# Fitting a nanobody to a helical face of a Micromonospora flavin reductase

The site on this flavin reductase from a Micromonospora species, whose sequence here may represent a single domain, posed a problem of shape and polarity. Its largely helical surface mixed nonpolar side chains with threonines, tyrosines and exposed glycine backbone. A binder had to cover the greasy parts without stranding polar groups away from water.

Target sequence: MPRYRPHVAARPSWRCRVCGAAWPCSPARLALLGEYRENRTGLLIYLGTLMYEATVDLAELNGQVVPDGLADRFLNWARAR

Starting nanobody (VHH), 126 residues: DVQLVESGGGLVQAGGSLRLSCAASGFTFSRSTMYWGRQAPGKGREWVSGIVPGGLVTAYASSVKGRFTISRDNAKNTLYLQMNNLKPEDTALYYCVKDKDRAGHIEELNDETAYWGQGTQVTVSS

Numbering runs sequentially along each chain and follows no antibody scheme. All structures and binding effects were computed, so however reasonable they look, they remain unmeasured predictions.

In the starting model, the binder's CDR2 lay against target Leu44, Ile45, Gly48, Tyr52 and Leu75. Binder Thr33 in CDR1 hydrogen-bonded to target Thr49, framework Trp47 met target Thr41, and CDR3 reached target Asn39, Tyr46 and Thr49. Each variant was made from the working design, the best up to that point, and compared with it. All mutations were in the binder.

## Variant 1

In the Leu56Gly, Gly104Asp and His105Pro variant, predicted recognition of the target was far poorer. No reliable complex emerged. In CDR2, Leu56 had only grazed target Met51 and Arg79. In CDR3, Gly104 had skimmed target Gly42, Ile45, Tyr46 and Thr49, while His105 had rested on target Tyr46. A carboxylate in that close space, or proline's restriction of the loop, could have been costly. The starting sequence remained the working design.

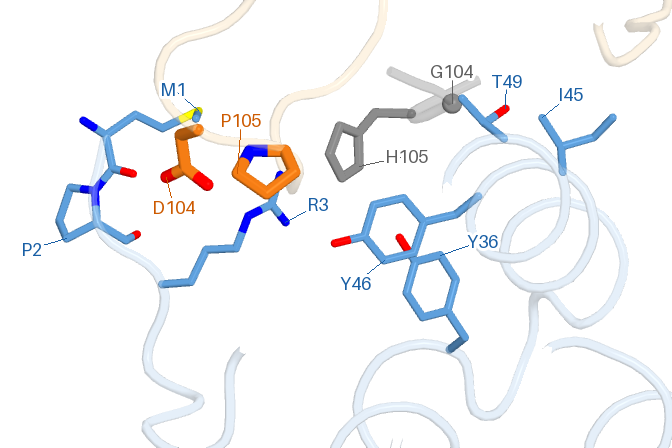
His105Pro and Gly104Asp laid onto the earlier pose near target Tyr36, Ile45, Tyr46 and Thr49, with old side chains gray, new ones orange and target residues blue. These views use one predicted model apiece and draw its polar contacts as dashes; some don't hold up in repeat predictions, and the text doesn't count them.

## Variant 2

The Leu56Ile and Thr58Ile variant's predicted affinity rose above that of the working design. Both mutations lay in CDR2. Ile56 settled against target Met51, which leucine had merely brushed, while position 58 gave up a faint contact with target Ile45. Binder Ile106 also gained contact with target Thr41. A better nonpolar fit to the methionine was a plausible cause, though neither mutation was tested alone. Both were carried forward.

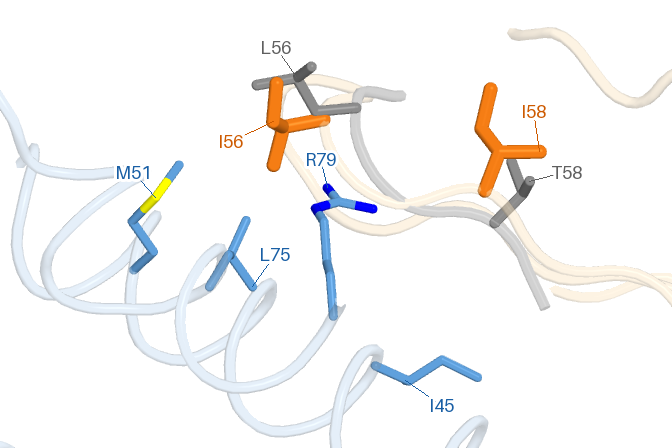
Leu56Ile and Thr58Ile with target Ile45, Met51, Leu75 and Arg79.

## Variant 3

The computed consequence of Arg102Ser and Ile106Pro was roughly preserved binding. In CDR3, Arg102 had lain against target Thr49 and formed a salt bridge with target Glu53; serine kept neither contact. Pro106 met target Ile45 in place of Thr41, and binder Trp47 also lost Thr41. The exposed salt bridge may have been worth little, or proline may have compensated for it. The working design was unchanged.

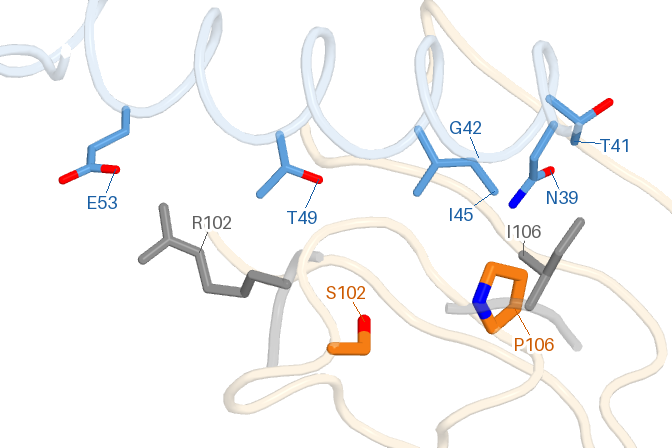
Ile106Pro and Arg102Ser with target Thr41, Ile45, Thr49 and Glu53.

## Variant 4

With Val52Met, Gly54Asp and Arg102Asn, predicted binding deteriorated sharply. The variant had no dependable pose and was dropped. Binder Val52 had fitted against target Ile45 and Gly48, and Gly54 had lightly touched target Tyr52. Because a glycine lets a partner approach the helix backbone closely, the longer methionine may have lacked room. The added charge at 54 and the removal of Arg102 could also have contributed.

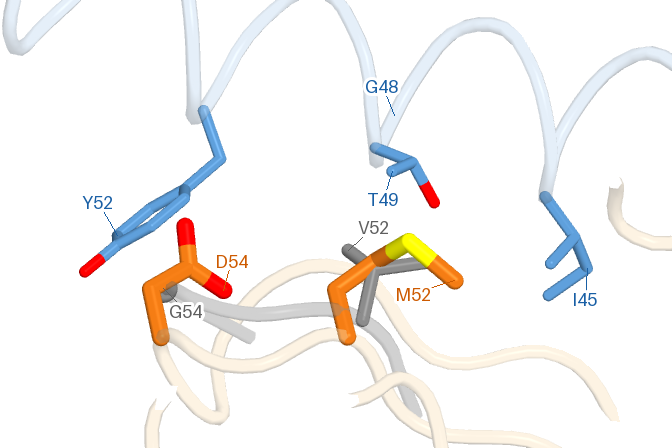
Val52Met and Gly54Asp with target Ile45, Gly48, Thr49 and Tyr52.

## Variant 5

Tyr35Phe with Pro53Phe was predicted to impair binding severely. The binder could not be placed with confidence, and the pair was discarded. Binder Tyr35 had packed against target Ile45, and Pro53 against target Tyr52. The first mutation removed only a hydroxyl, whereas the second replaced a compact, backbone-constraining ring with a large aromatic group. That made position 53 the likelier cause, without clearing position 35.

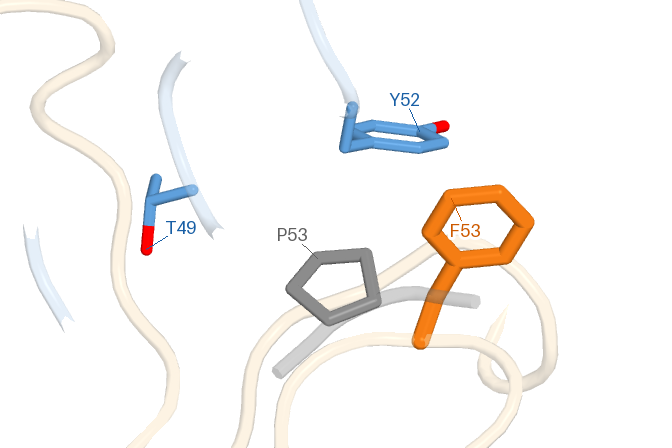
Pro53Phe with target Thr49 and Tyr52.

## Variant 6

When Pro53Gly and Gly104Lys were introduced, the modelled complex was much weaker. Lys104 did make new contacts, packing against target Glu35 and Tyr46, forming a salt bridge with that glutamate and a backbone hydrogen bond with target Tyr36. Binder His105 reached the same glutamate. However, Gly53 scarcely touched target Tyr52, and binder Ile106 left target Thr41. The new polar contacts apparently could not offset the lost packing, and neither mutation was kept.

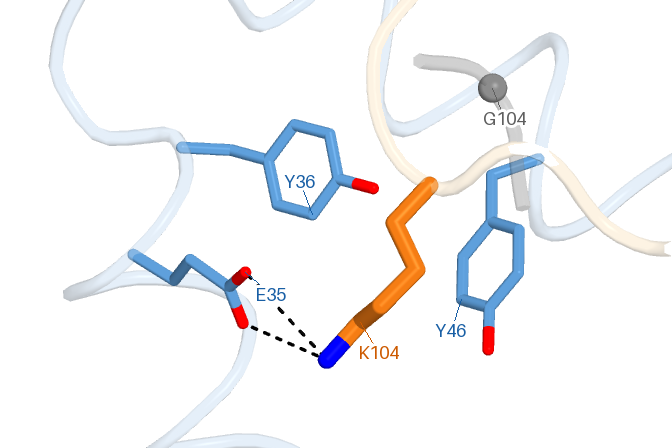
Gly104Lys with target Glu35, Tyr36 and Tyr46, the old binder laid onto the new pose.

## Variant 7

In the Tyr35Ser and Ile106Lys variant, computed recognition of the target was far poorer. No trustworthy pose was found. Serine removed the binder ring that had covered target Ile45, and lysine put a charge where isoleucine had met target Thr41. Either could have spoiled the nonpolar fit along this helix, and the working design stood.

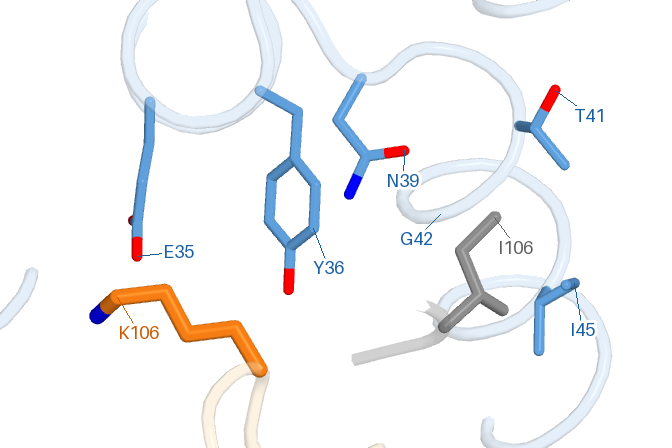
Ile106Lys laid onto the earlier pose near target Asn39, Thr41, Gly42 and Ile45.

## Variant 8

The Ile56Tyr, Arg102His and Glu107Asp variant's affinity was predicted to exceed that of the working design. Tyr56 retained the contact with target Met51, extended it to target Tyr52 and hydrogen-bonded to target Thr55. His102 stayed against target Thr49 without the salt bridge to target Glu53. Asp107 grazed target Asn39, with which Glu107 had by then lost its initial hydrogen bond.

Tyrosine offered the clearest explanation, since its ring suited the nonpolar patch and its hydroxyl the polar edge, but its share was not isolated. All three mutations entered the working design.

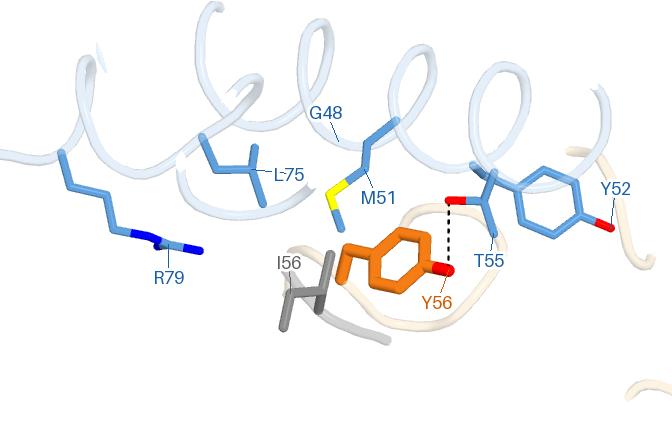
Ile56Tyr with target Met51, Tyr52 and Thr55.

## Variant 9

The predicted consequence of Tyr56Asn and Gly104Thr was greatly weakened binding. Asn56 kept only a faint contact with target Met51, losing target Tyr52 and Thr55. Thr104 made no lasting contact where glycine had skimmed the target, and binder Ile106 lost target Thr41, although binder Ala59 gained target Ile45. Asparagine probably lacked the ring's reach, and threonine may have displaced CDR3. Both were set aside.

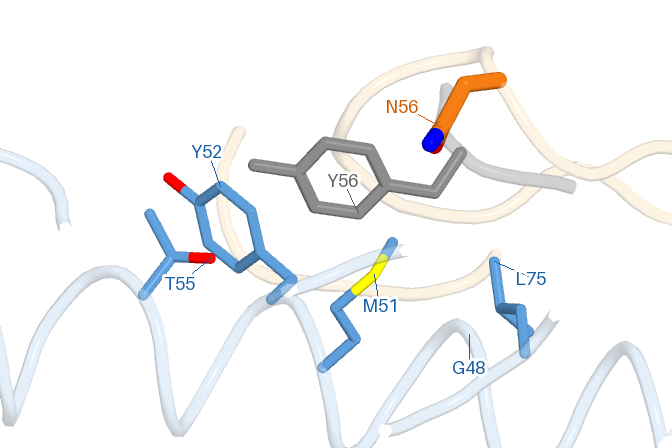
Tyr56Asn with target Met51, Tyr52 and Thr55.

## Variant 10

With Thr33Phe, Pro53Leu and Val57Thr, modelled binding fell far below that of the working design, which was retained. No credible complex formed. Phenylalanine could not reproduce the hydrogen bond from binder Thr33 to target Thr49, and leucine replaced the proline against target Tyr52. Threonine kept the shape of Val57 but brought a hydroxyl toward target Leu44, Ile45 and Leu75. Any of these could have mattered.

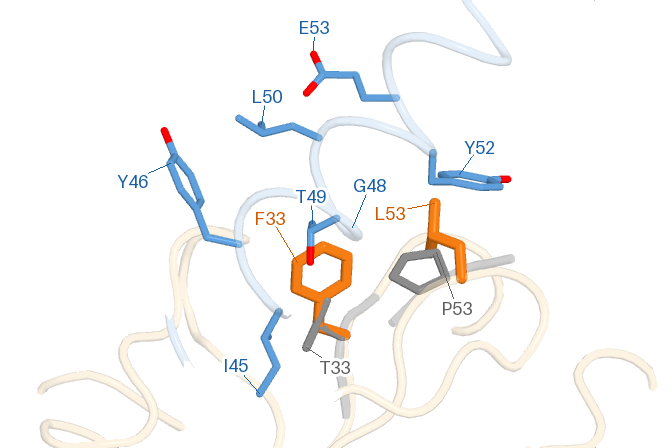
Pro53Leu and Thr33Phe laid onto the earlier pose near target Ile45, Gly48, Thr49 and Tyr52.

## Variant 11

Thr33Tyr with Tyr56Phe amounted to a large predicted impairment. The pose was uncertain and the pair was dropped. Phe56 lacked the hydroxyl that had bonded to target Thr55, but earlier designs had docked with leucine or isoleucine there. Suspicion therefore fell more on Tyr33, which was probably too long to replace threonine beside target Thr49.

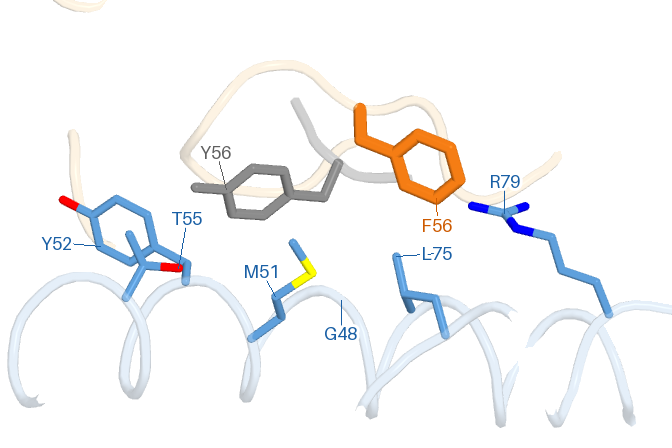
Tyr56Phe laid onto the earlier pose near target Met51, Tyr52 and Thr55.

## Variant 12

When Val52Leu and Ala103Met were introduced, the computed complex was far weaker. It had no convincing pose, and neither mutation was adopted. Binder Val52 had sat against target Ile45 and Gly48, and Ala103 had made a backbone hydrogen bond with target Tyr36. Both replacements stayed nonpolar but added bulk, suggesting too little space at one or both positions.

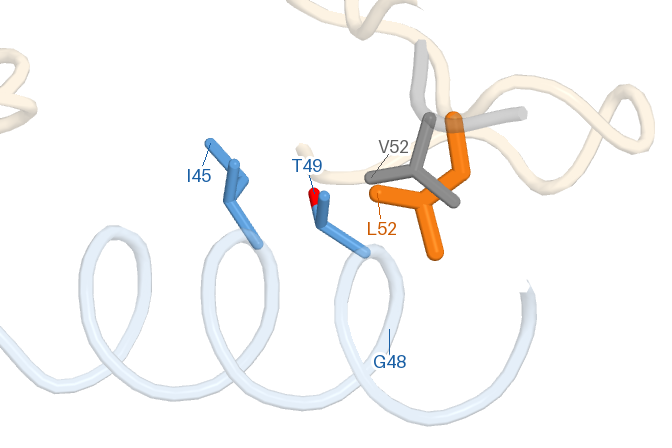
Val52Leu laid onto the earlier pose near target Ile45, Gly48 and Thr49.

## Variant 13

In the Val52Ile, Tyr56Gly and Asp111His variant, predicted recognition was much poorer. The binding geometry was unresolved, and the working design stayed. Isoleucine added just one carbon against target Ile45 and Gly48, while glycine removed the whole side chain that had engaged target Met51, Tyr52 and Thr55. That loss made isoleucine hard to judge. Binder Asp111, in CDR3, had made no persistent target contact.

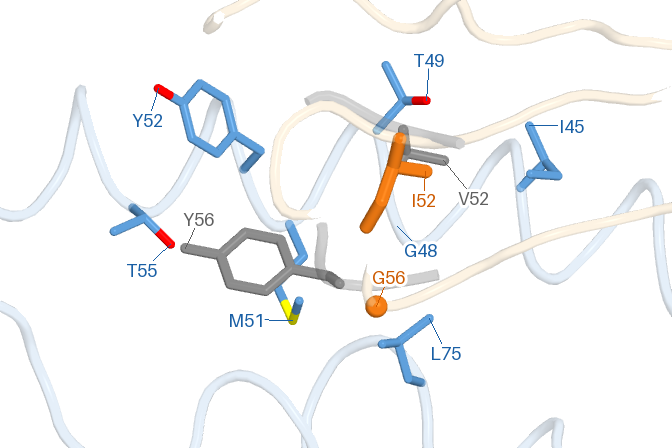
Val52Ile and Tyr56Gly with target Ile45, Gly48, Met51, Tyr52 and Thr55.

## Variant 14

The Pro53Gly and Asp107Tyr variant's expected affinity sank far below that of the working design. It yielded no reliable pose and was not kept. Binder Asp107 had only brushed target Asn39, so its contacts explained little. Glycine at 53, as in variant 6, removed the ring facing target Tyr52 and probably loosened CDR2.

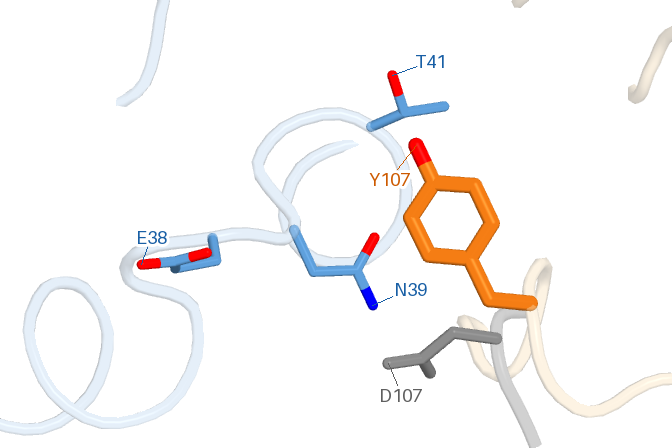
Asp107Tyr with target Glu38, Asn39 and Thr41.

## Variant 15

The modelled consequence of Pro53Leu and Gly104Trp was severely weakened binding. No dependable complex emerged, and both were discarded. Leucine supplied nonpolar surface for target Tyr52 but none of proline's backbone constraint. Tryptophan introduced the largest side chain where binder Gly104 had passed close to target Gly42, Ile45 and Tyr46, and plausibly crowded the helix.

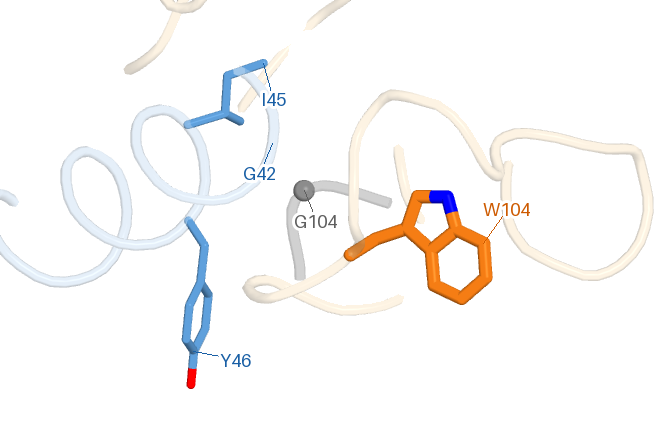
Gly104Trp laid onto the earlier pose near target Gly42, Ile45 and Tyr46.

## Variant 16

With Tyr35Asp, His102Arg and Ile106Arg, predicted binding deteriorated greatly. Binder Asp35 lost the contact with target Ile45, Arg102 met target Glu53 instead of Thr49, and Arg106 shifted from target Thr41 to Ile45. Binder Tyr56 gained contact with target Gly48 and hydrogen bonds to the backbone of target Gly48 and Tyr52, but stopped packing against the latter. Since earlier working designs had carried Arg102, the new charges around target Ile45 seemed the likelier problem. The variant was dropped.

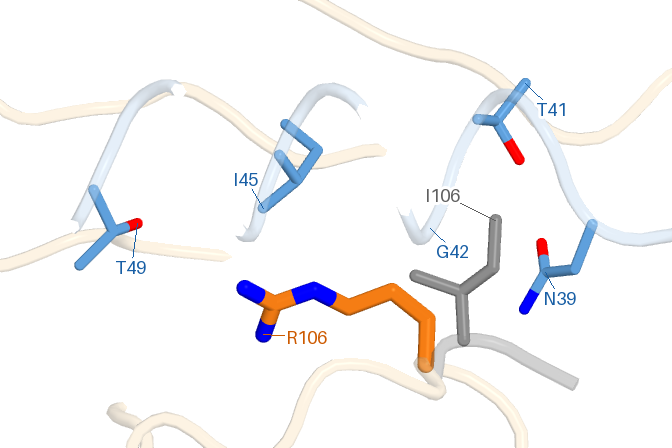
Ile106Arg with target Asn39, Thr41, Gly42 and Ile45.

## The final design

Variant 8 was the best overall, with a confidently modelled interface and better predicted binding than the start. It carried Leu56Tyr, Thr58Ile, Arg102His and Glu107Asp.

Final sequence: DVQLVESGGGLVQAGGSLRLSCAASGFTFSRSTMYWGRQAPGKGREWVSGIVPGGYVIAYASSVKGRFTISRDNAKNTLYLQMNNLKPEDTALYYCVKDKDHAGHIDELNDETAYWGQGTQVTVSS

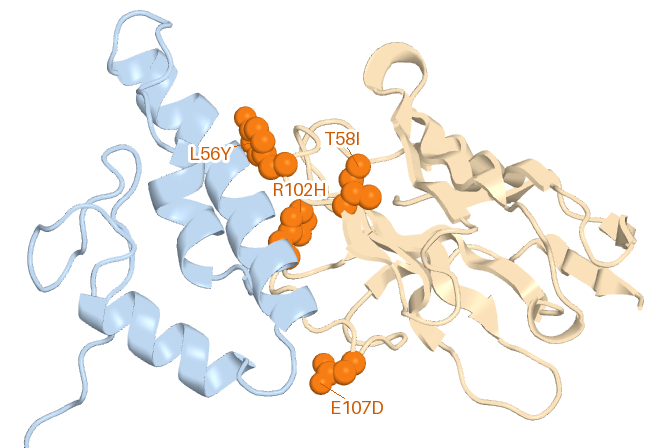
The whole final complex, with the target pale blue, the binder pale orange and side chains that differ from the start as orange spheres.

## What the predictions favored

Every variant combined mutations, so these preferences were inferences. The predictions favored close, uncharged packing around target Ile45, supplied by binder Tyr35, Trp47, Val52 and Val57. Val52 also fitted over target Gly48, and Val57 reached target Leu44 and Leu75. Target Tyr52 was met by binder Arg31, Pro53 and Tyr56. Position 56 offered the clearest opportunity, suiting a ring that covered target Met51 and a hydroxyl that reached target Thr55.

Target Thr49 suited a small hydrogen-bonding partner at binder position 33, with His102 alongside. In CDR3, the predictions favored small residues at 103 and 104 and a nonpolar one at 106, near target Thr41, while binder Ala103 and His105 engaged target Tyr36.

They disfavored variants that replaced binder Tyr35, Pro53 or Gly104, enlarged Thr33 or Val52, shrank position 56, or put a positive charge at 106. Salt bridges to target Glu35 or Glu53 appeared to be no substitute for a close fit along the helix.